Designing a minibinder against a Novosphingobium SUKH superfamily protein

The target, a SUKH superfamily protein from Novosphingobium sp. PhB165: MFAELDADLNGDPVLVAGPALESQIDAIQAFAGFPLSPSYREFVKRFGAALVGPYPVYGSGASDAMSKDDASVIDVTKRFRSDGWPYSDRSLVVSTDHAGNAIMLDEKGSIHRYDHDAGTIEFISSSFESFVQWCLTK

The starting binder, 89 residues long: MSKLEILREVYEALPEDLRREARRLFGMHRAGIPMTPAEEKRFRTLYYILEEKLANARRKDYERKGLDTRKVRYLPEEELLRLVYEVID

The two are predicted to dock like this:
Amino acid sequence: MFAELDADLNGDPVLVAGPALESQIDAIQAFAGFPLSPSYREFVKRFGAALVGPYPVYGSGASDAMSKDDASVIDVTKRFRSDGWPYSDRSLVVSTDHAGNAIMLDEKGSIHRYDHDAGTIEFISSSFESFVQWCLTK
Amino acid sequence: MSKLEILREVYEALPEDLRREARRLFGMHRAGIPMTPAEEKRFRTLYYILEEKLANARRKDYERKGLDTRKVRYLPEEELLRLVYEVID
């Protein structure tokens, strides 16, 4: 799992937060209120968080390549919820796009983006693993 | 604060190794000096780092001013490159 991401990161410690503890992953799941998809759980376990191509992908902490402020997926999700982003109250905000839209992982394991300019929800992928591939093709 | 002033602060706050690499690679890019495939990848990675950090710093600036942070966007590539070129020297 994540072979293309491993190649993209090329062992650069700047790009990843580092492996997460099981207690950190459990805290993310408790915050989410639903079981984490297996691929997202594995991503956080192995990388913690990462800059995946042009996309910050949040998890347990921050890499040197990402903002240190409010860096965890919990912190980022709380921020979007407090700003009133539609659909964020039942999802994890696992990334943001270049227009500042939340990219959200839901309880079904699907990835959606709320396009703030259009006022519409957009399907991105059916799984977190596919979402990582989507990031790398951009 | 202006976009340039914020980017300058972001650049100066980078770890020293990243700051040195950015100066070298963006300087090469500005000068039209050919880069190896490894250098091209590193340049693009540094670009994404600066892009992400700038967007977050601008969001924080909007928060301080009471402005709508949802209006903060990543800059077009041409604009970000112009600002980076000025900041590195």

The site combines acidic side chains, exposed backbone and small nonpolar patches. The binder's third helix runs from target D8 and D12, past P54 and the D64 to S67 loop, to R79. The binder loop that follows meets target W85, H98 and D117. All structures and effects on binding here are computed estimates, presumably reasonable but never measured.

Each variant edits the reference, meaning the best binder so far, and is compared with it.

Should K53N/R70H/Y74V be adopted, the target is predicted to be held far more weakly. In the reference, binder K53 hydrogen bonds to the backbone of target D64 and M66, while binder R70 and Y74 rest against target W85 and H98. The variant cannot be placed reliably, so the damage cannot be traced.

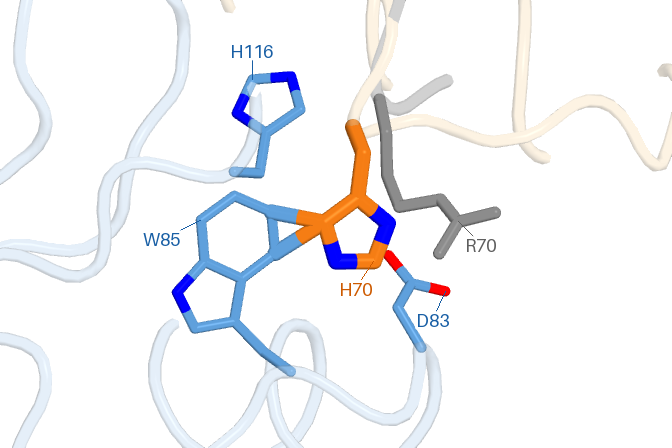
R70H near target D83, W85 and H116, with the old side chain gray, the new one orange and target residues blue. Only one of the repeated predictions is pictured each time, with dashes for its possible hydrogen bonds; the discussion ignores those that don't recur across predictions.

On this prediction, Y48E/E51T would make binding much weaker. Binder Y48 covers target G53 and P54, whereas glutamate reaches only P54. Binder position 51 has little contact to lose, but K60 loses its salt bridge to target D70. Replacing a ring with a charge beside proline may be costly.

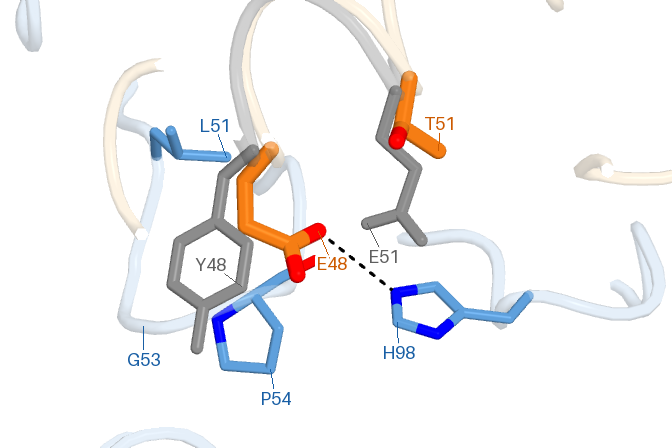
Y48E/E51T with target G53, P54 and H98.

Note on L18F/K41R/R42M/I49L: predicted binding drops sharply. Binder L18 and I49 originally touch the nonpolar target residues V14 and A65, and binder K41 and R42 pair with target D8 and D12. No dependable complex emerges to show which change matters.

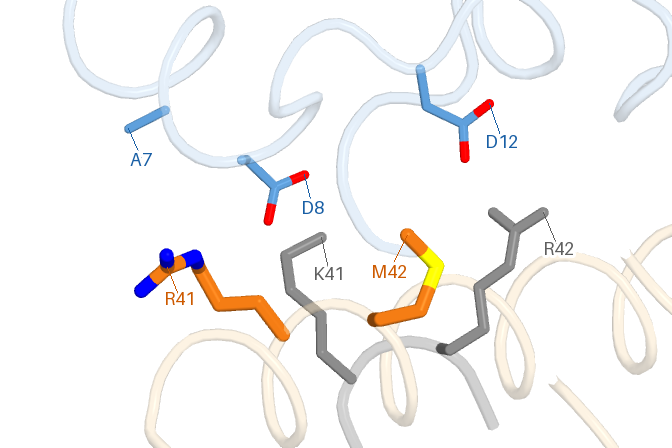
K41R/R42M with target A7, D8 and D12.

With E51H/T69S, the target is expected to be held more weakly. Binder H51 gains a hydrogen bond to the backbone of target H98, while position 69 gives up a faint touch on target D83. Elsewhere, binder R73 loses target A99 and its salt bridge to D117, which may outweigh the new bond.

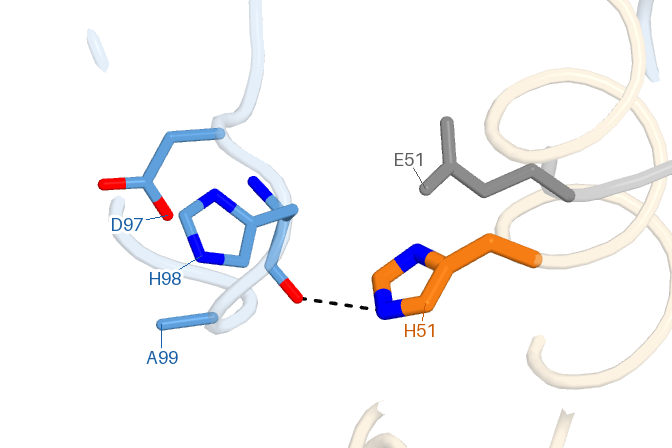
E51H with target D97, H98 and A99.

P15L/A55R/R70K would, by prediction, make binding stronger, and it becomes the reference. Two idle binder positions join in: L15 lies against target D64, and the long R55 hydrogen bonds to target T96 and the backbone of D97. Binder K70 keeps target W85 and adds H116, bonding to it through its own backbone. The broader interface plausibly explains the gain, though no edit is tested alone.

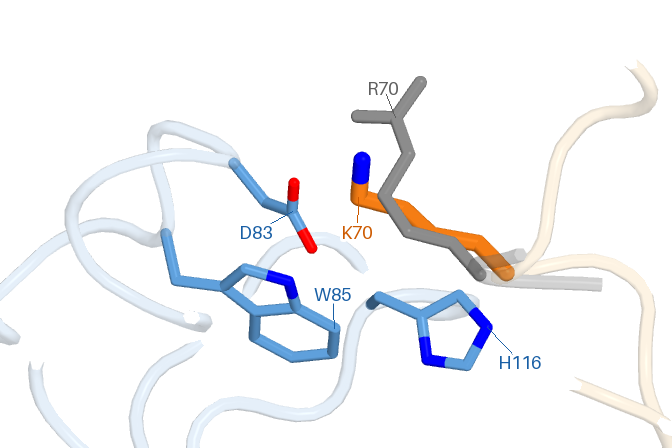
R70K with target D83, W85 and H116.

Note on E52N/Y74F: computed binding rises greatly, and both edits are carried forward. Binder position 52 trades hydrogen bonds with target S67 for one to the backbone of P54. Binder F74 keeps tyrosine's contacts with target H98, and binder R59 gains a salt bridge to target D70. Shedding a negative charge may suit this acidic site.

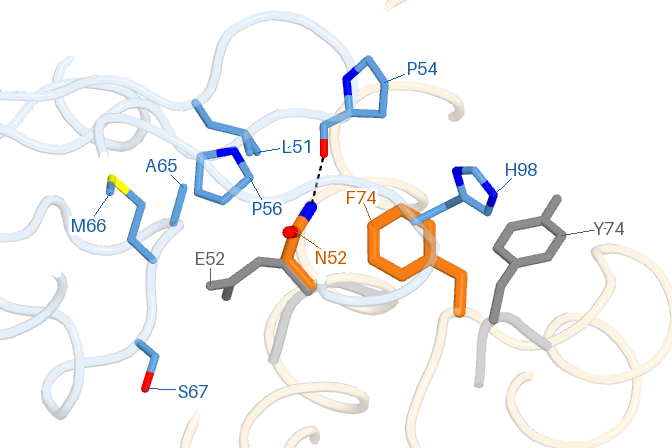
E52N/Y74F with target P54, P56, S67 and H98.

Should R55Q/K70E/R73E/F74Y be adopted, the modelled grip will be far weaker. Binder positions 55, 70 and 74 lose their hydrogen bonds to target D97, H116 and H98, and position 73 loses its salt bridge to target D117. Removing three positive charges and adding two negative ones probably works against an acidic surface.

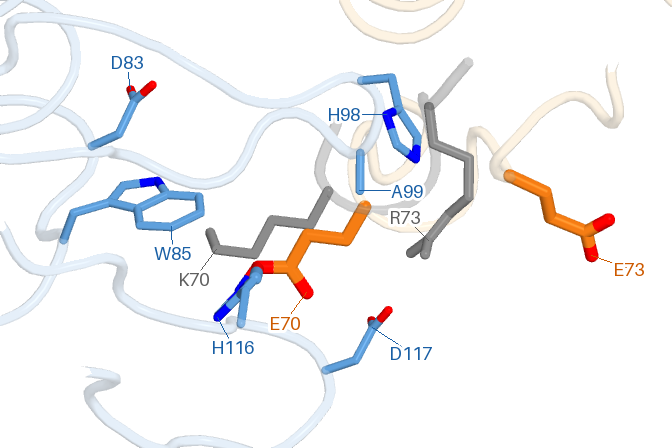
K70E/R73E with target W85, H116 and D117.

On this prediction, K53M/R55Q would make binding much weaker. Methionine cannot donate lysine's hydrogen bonds to the backbone of target D64 and M66, and the shorter glutamine leaves target D97. A new bond from binder E51 to target H98 apparently cannot make up for loosening both places.

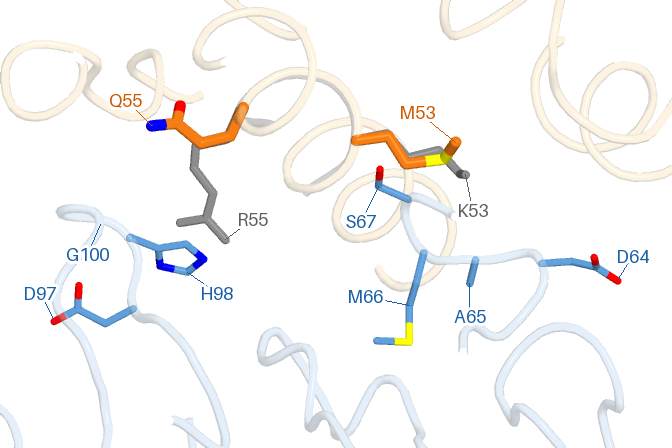
K53M/R55Q with target D64, M66 and D97.

Note on R42H/K53R/K70Q/F74N: predicted binding roughly stays put, as does the reference. Binder H42 loses the salt bridge to target D12, but R53 still bonds to the backbone of target D64. Binder Q70 and N74 keep their bonds to target H116 and H98, presumably because these use the binder's main chain.

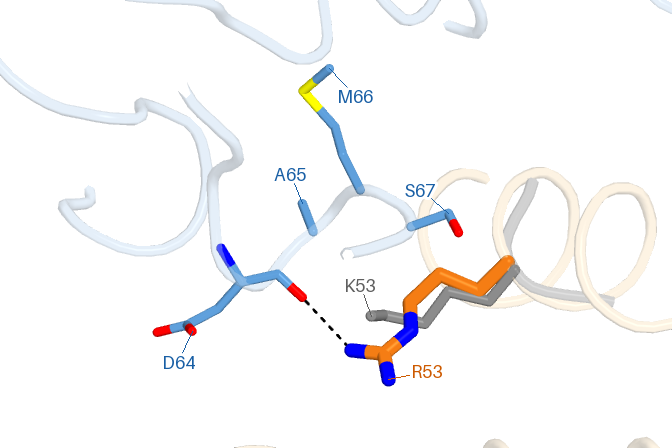
K53R with target D64, A65 and M66.

With E51Q/N56D/E63A/L80F, the target is expected to be held more tightly, and this becomes the reference. Binder D56 hydrogen bonds to target S67 just as asparagine does, while binder Q51, A63 and F80 make no lasting contact. Binder K53 adds packing against target M66, but other contacts disappear, so the interface does not readily explain the gain.

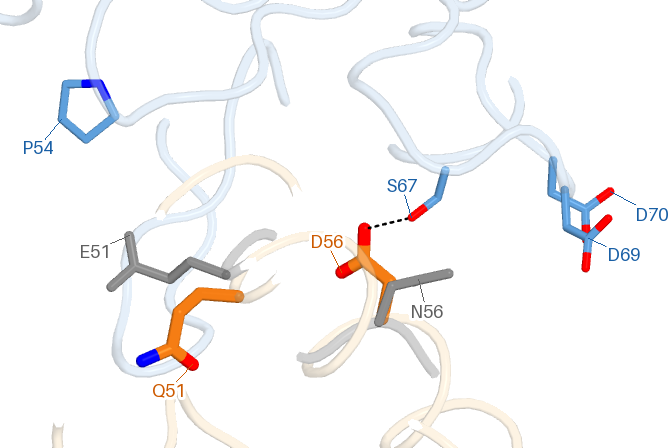
N56D/E51Q with target P54, S67, D69 and D70.

Y48N/R73Y would leave predicted binding about the same, and is not kept. Binder N48 stays on target P54 and bonds to the backbone of G53. Binder Y73 replaces the salt bridge to target D117 with a hydrogen bond, suggesting that a neutral donor can serve there.

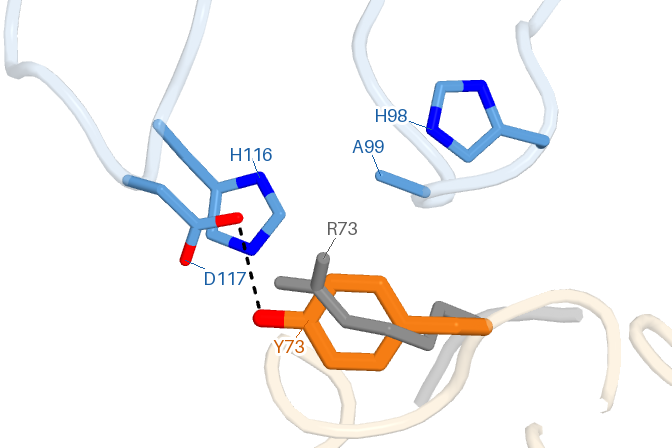
R73Y with target A99 and D117.

Note on R55I/R59N: modelled binding goes down. Isoleucine loses arginine's packing against target T96 and its bond to the backbone of D97. Binder N59 escapes the like charge of target R79 but also stops touching it. Both replacements may simply be too short.

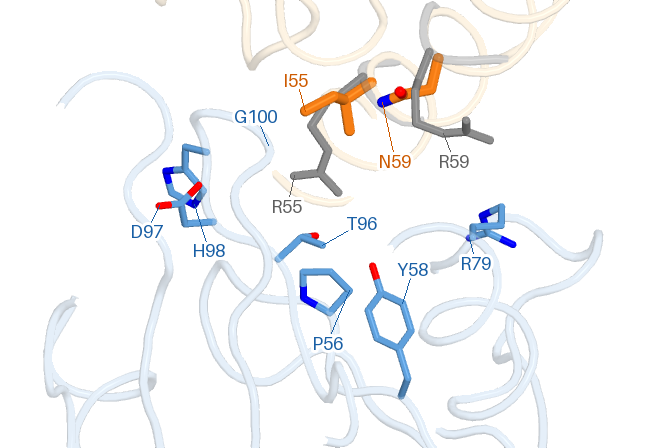
R55I/R59N with target R79, T96 and D97.

Should L15F/Y48F/D56T be adopted, the target is predicted to be held about as tightly, so the reference stands. Binder F15 leaves target D64, binder F48 keeps target P54 and adds H98, and binder T56 shifts its hydrogen bond from target S67 to D70. Gains, including new bonds to target D83, seem to balance losses.

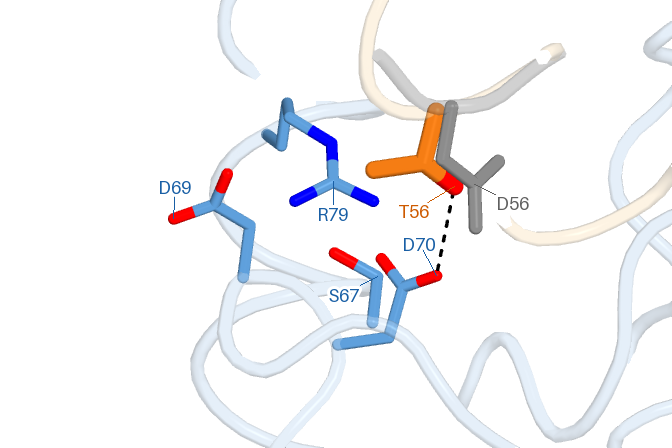
D56T with target S67, D69 and D70.

On this prediction, A13G/R55M would make binding little different, and neither edit is kept. Binder position 13 is off the interface, and M55 only grazes target T96 and D97. Arginine's hydrogen bond therefore looks dispensable, at least when a long, flexible side chain takes its place.

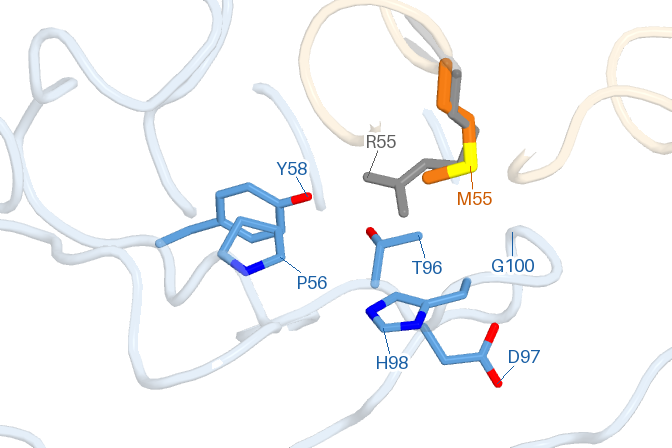
R55M with target T96, D97, H98 and G100.

Note on I49F/K70Y/R73F/F74H: computed binding falls steeply. Binder F49 leaves target L51 for D64, while binder L15 and L18 lose their contacts, perhaps displaced by the added bulk. Binder Y70 exchanges target H116 for F80 and D83, and binder F73 cannot bond to target D117. Binder H74 still holds target H98.

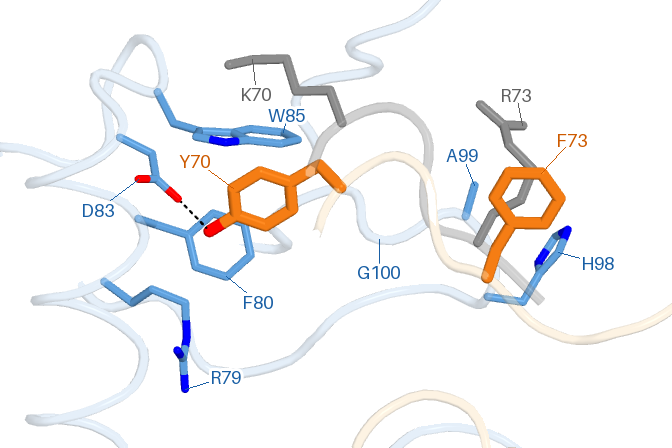
K70Y/R73F with target F80, D83, W85 and A99.

With K53W/F74S, the expected hold is about equally tight, and the reference is unchanged. Binder W53 loses lysine's hydrogen bonds but lies along target A65, M66 and S67, so broad packing may substitute for them. Even the small binder S74 keeps the backbone bond to target H98.

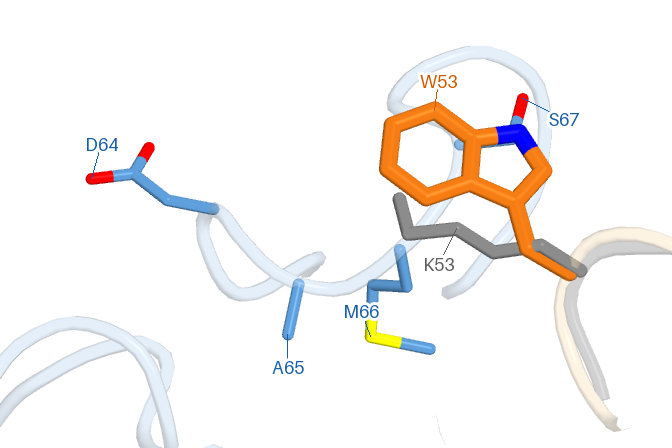
K53W with target A65, M66 and S67.

K41L/I49K/D56E/F74E would, by prediction, make binding far weaker. No trustworthy placement results, so explanations are tentative. Leucine cannot form binder K41's salt bridge to target D8, and binder K49 brings a charge where isoleucine meets the nonpolar target residues L51 and A65. The glutamates replace the partners of target S67 and H98.

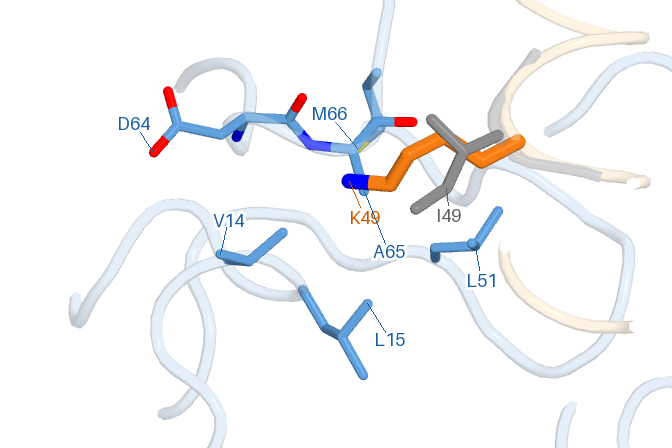
I49K, laid onto the reference's pose, with target V14, L15, L51 and A65.

Note on L15Y/K41T/K60Y/F74M: predicted binding goes down. Binder Y15 adds a hydrogen bond to target D64, and binder M74 keeps target H98. However, binder positions 41 and 60 lose their salt bridges to target D8 and D69, which probably costs more than is gained.

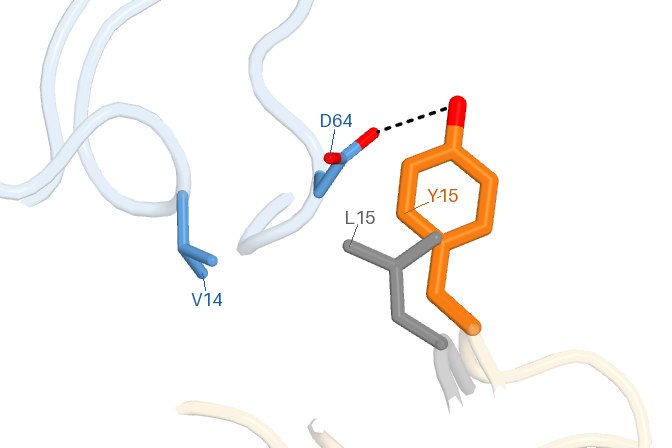
L15Y with target V14 and D64.

Should R55Y/R59K/V72T be adopted, the modelled hold will be weaker. Binder Y55 sits against target T96 and G100 without the bond to D97, and binder K59 leaves target R79. Binder position 72 remains marginal. Since methionine is tolerated at 55, the lost bond alone is an unlikely cause; ring shape or the loss of R59 may matter.

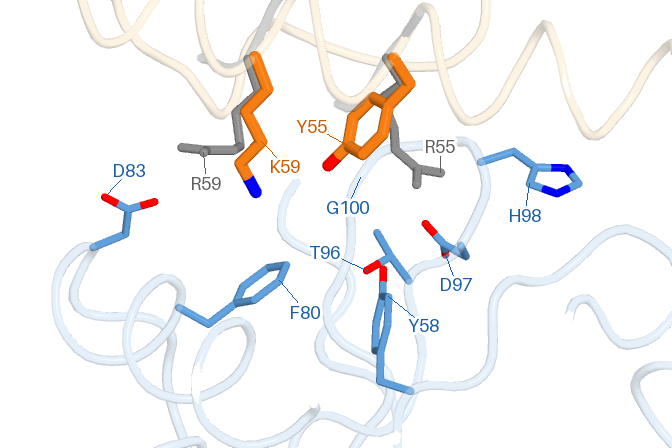
R55Y/R59K with target F80, D83, T96, D97 and G100.

The best design overall carries P15L/E51Q/E52N/A55R/N56D/E63A/R70K/Y74F/L80F. It has a confidently modelled interface and is predicted to bind far better than the start.

Its sequence: MSKLEILREVYEALLEDLRREARRLFGMHRAGIPMTPAEEKRFRTLYYILQNKLRDARRKDYARKGLDTKKVRFLPEEEFLRLVYEVID

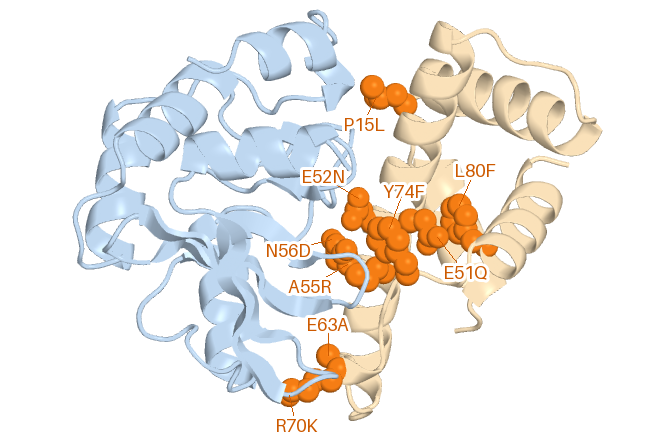
The whole final complex, with the target pale blue, the binder pale orange and side chains that differ from the start as orange spheres.

The predictions favor a binder that meets this target's acids and exposed backbone with positive charges and hydrogen bond donors. Along the helix, binder K41 and K60 pair with target D8 and D69, a neutral N52 bonds to target P54, and a compact, nonpolar I49 fits target L51 and A65. Binder position 53 suits lysine, arginine or a broad tryptophan, position 55 a long, flexible arginine or methionine, and position 59 arginine. In the binder's loop, the predictions favor lysine or glutamine at 70, against target W85 and H116, and a donor at 73 for target D117. Binder position 74 holds target H98 through its backbone and accepts varied side chains.

The changes to avoid in the binder are glutamate at 48, 70 or 73, bulk or charge at 49, replacing K41 or R59, and loosening 53 and 55 together. Because every variant combines edits, these preferences for single positions remain inferences.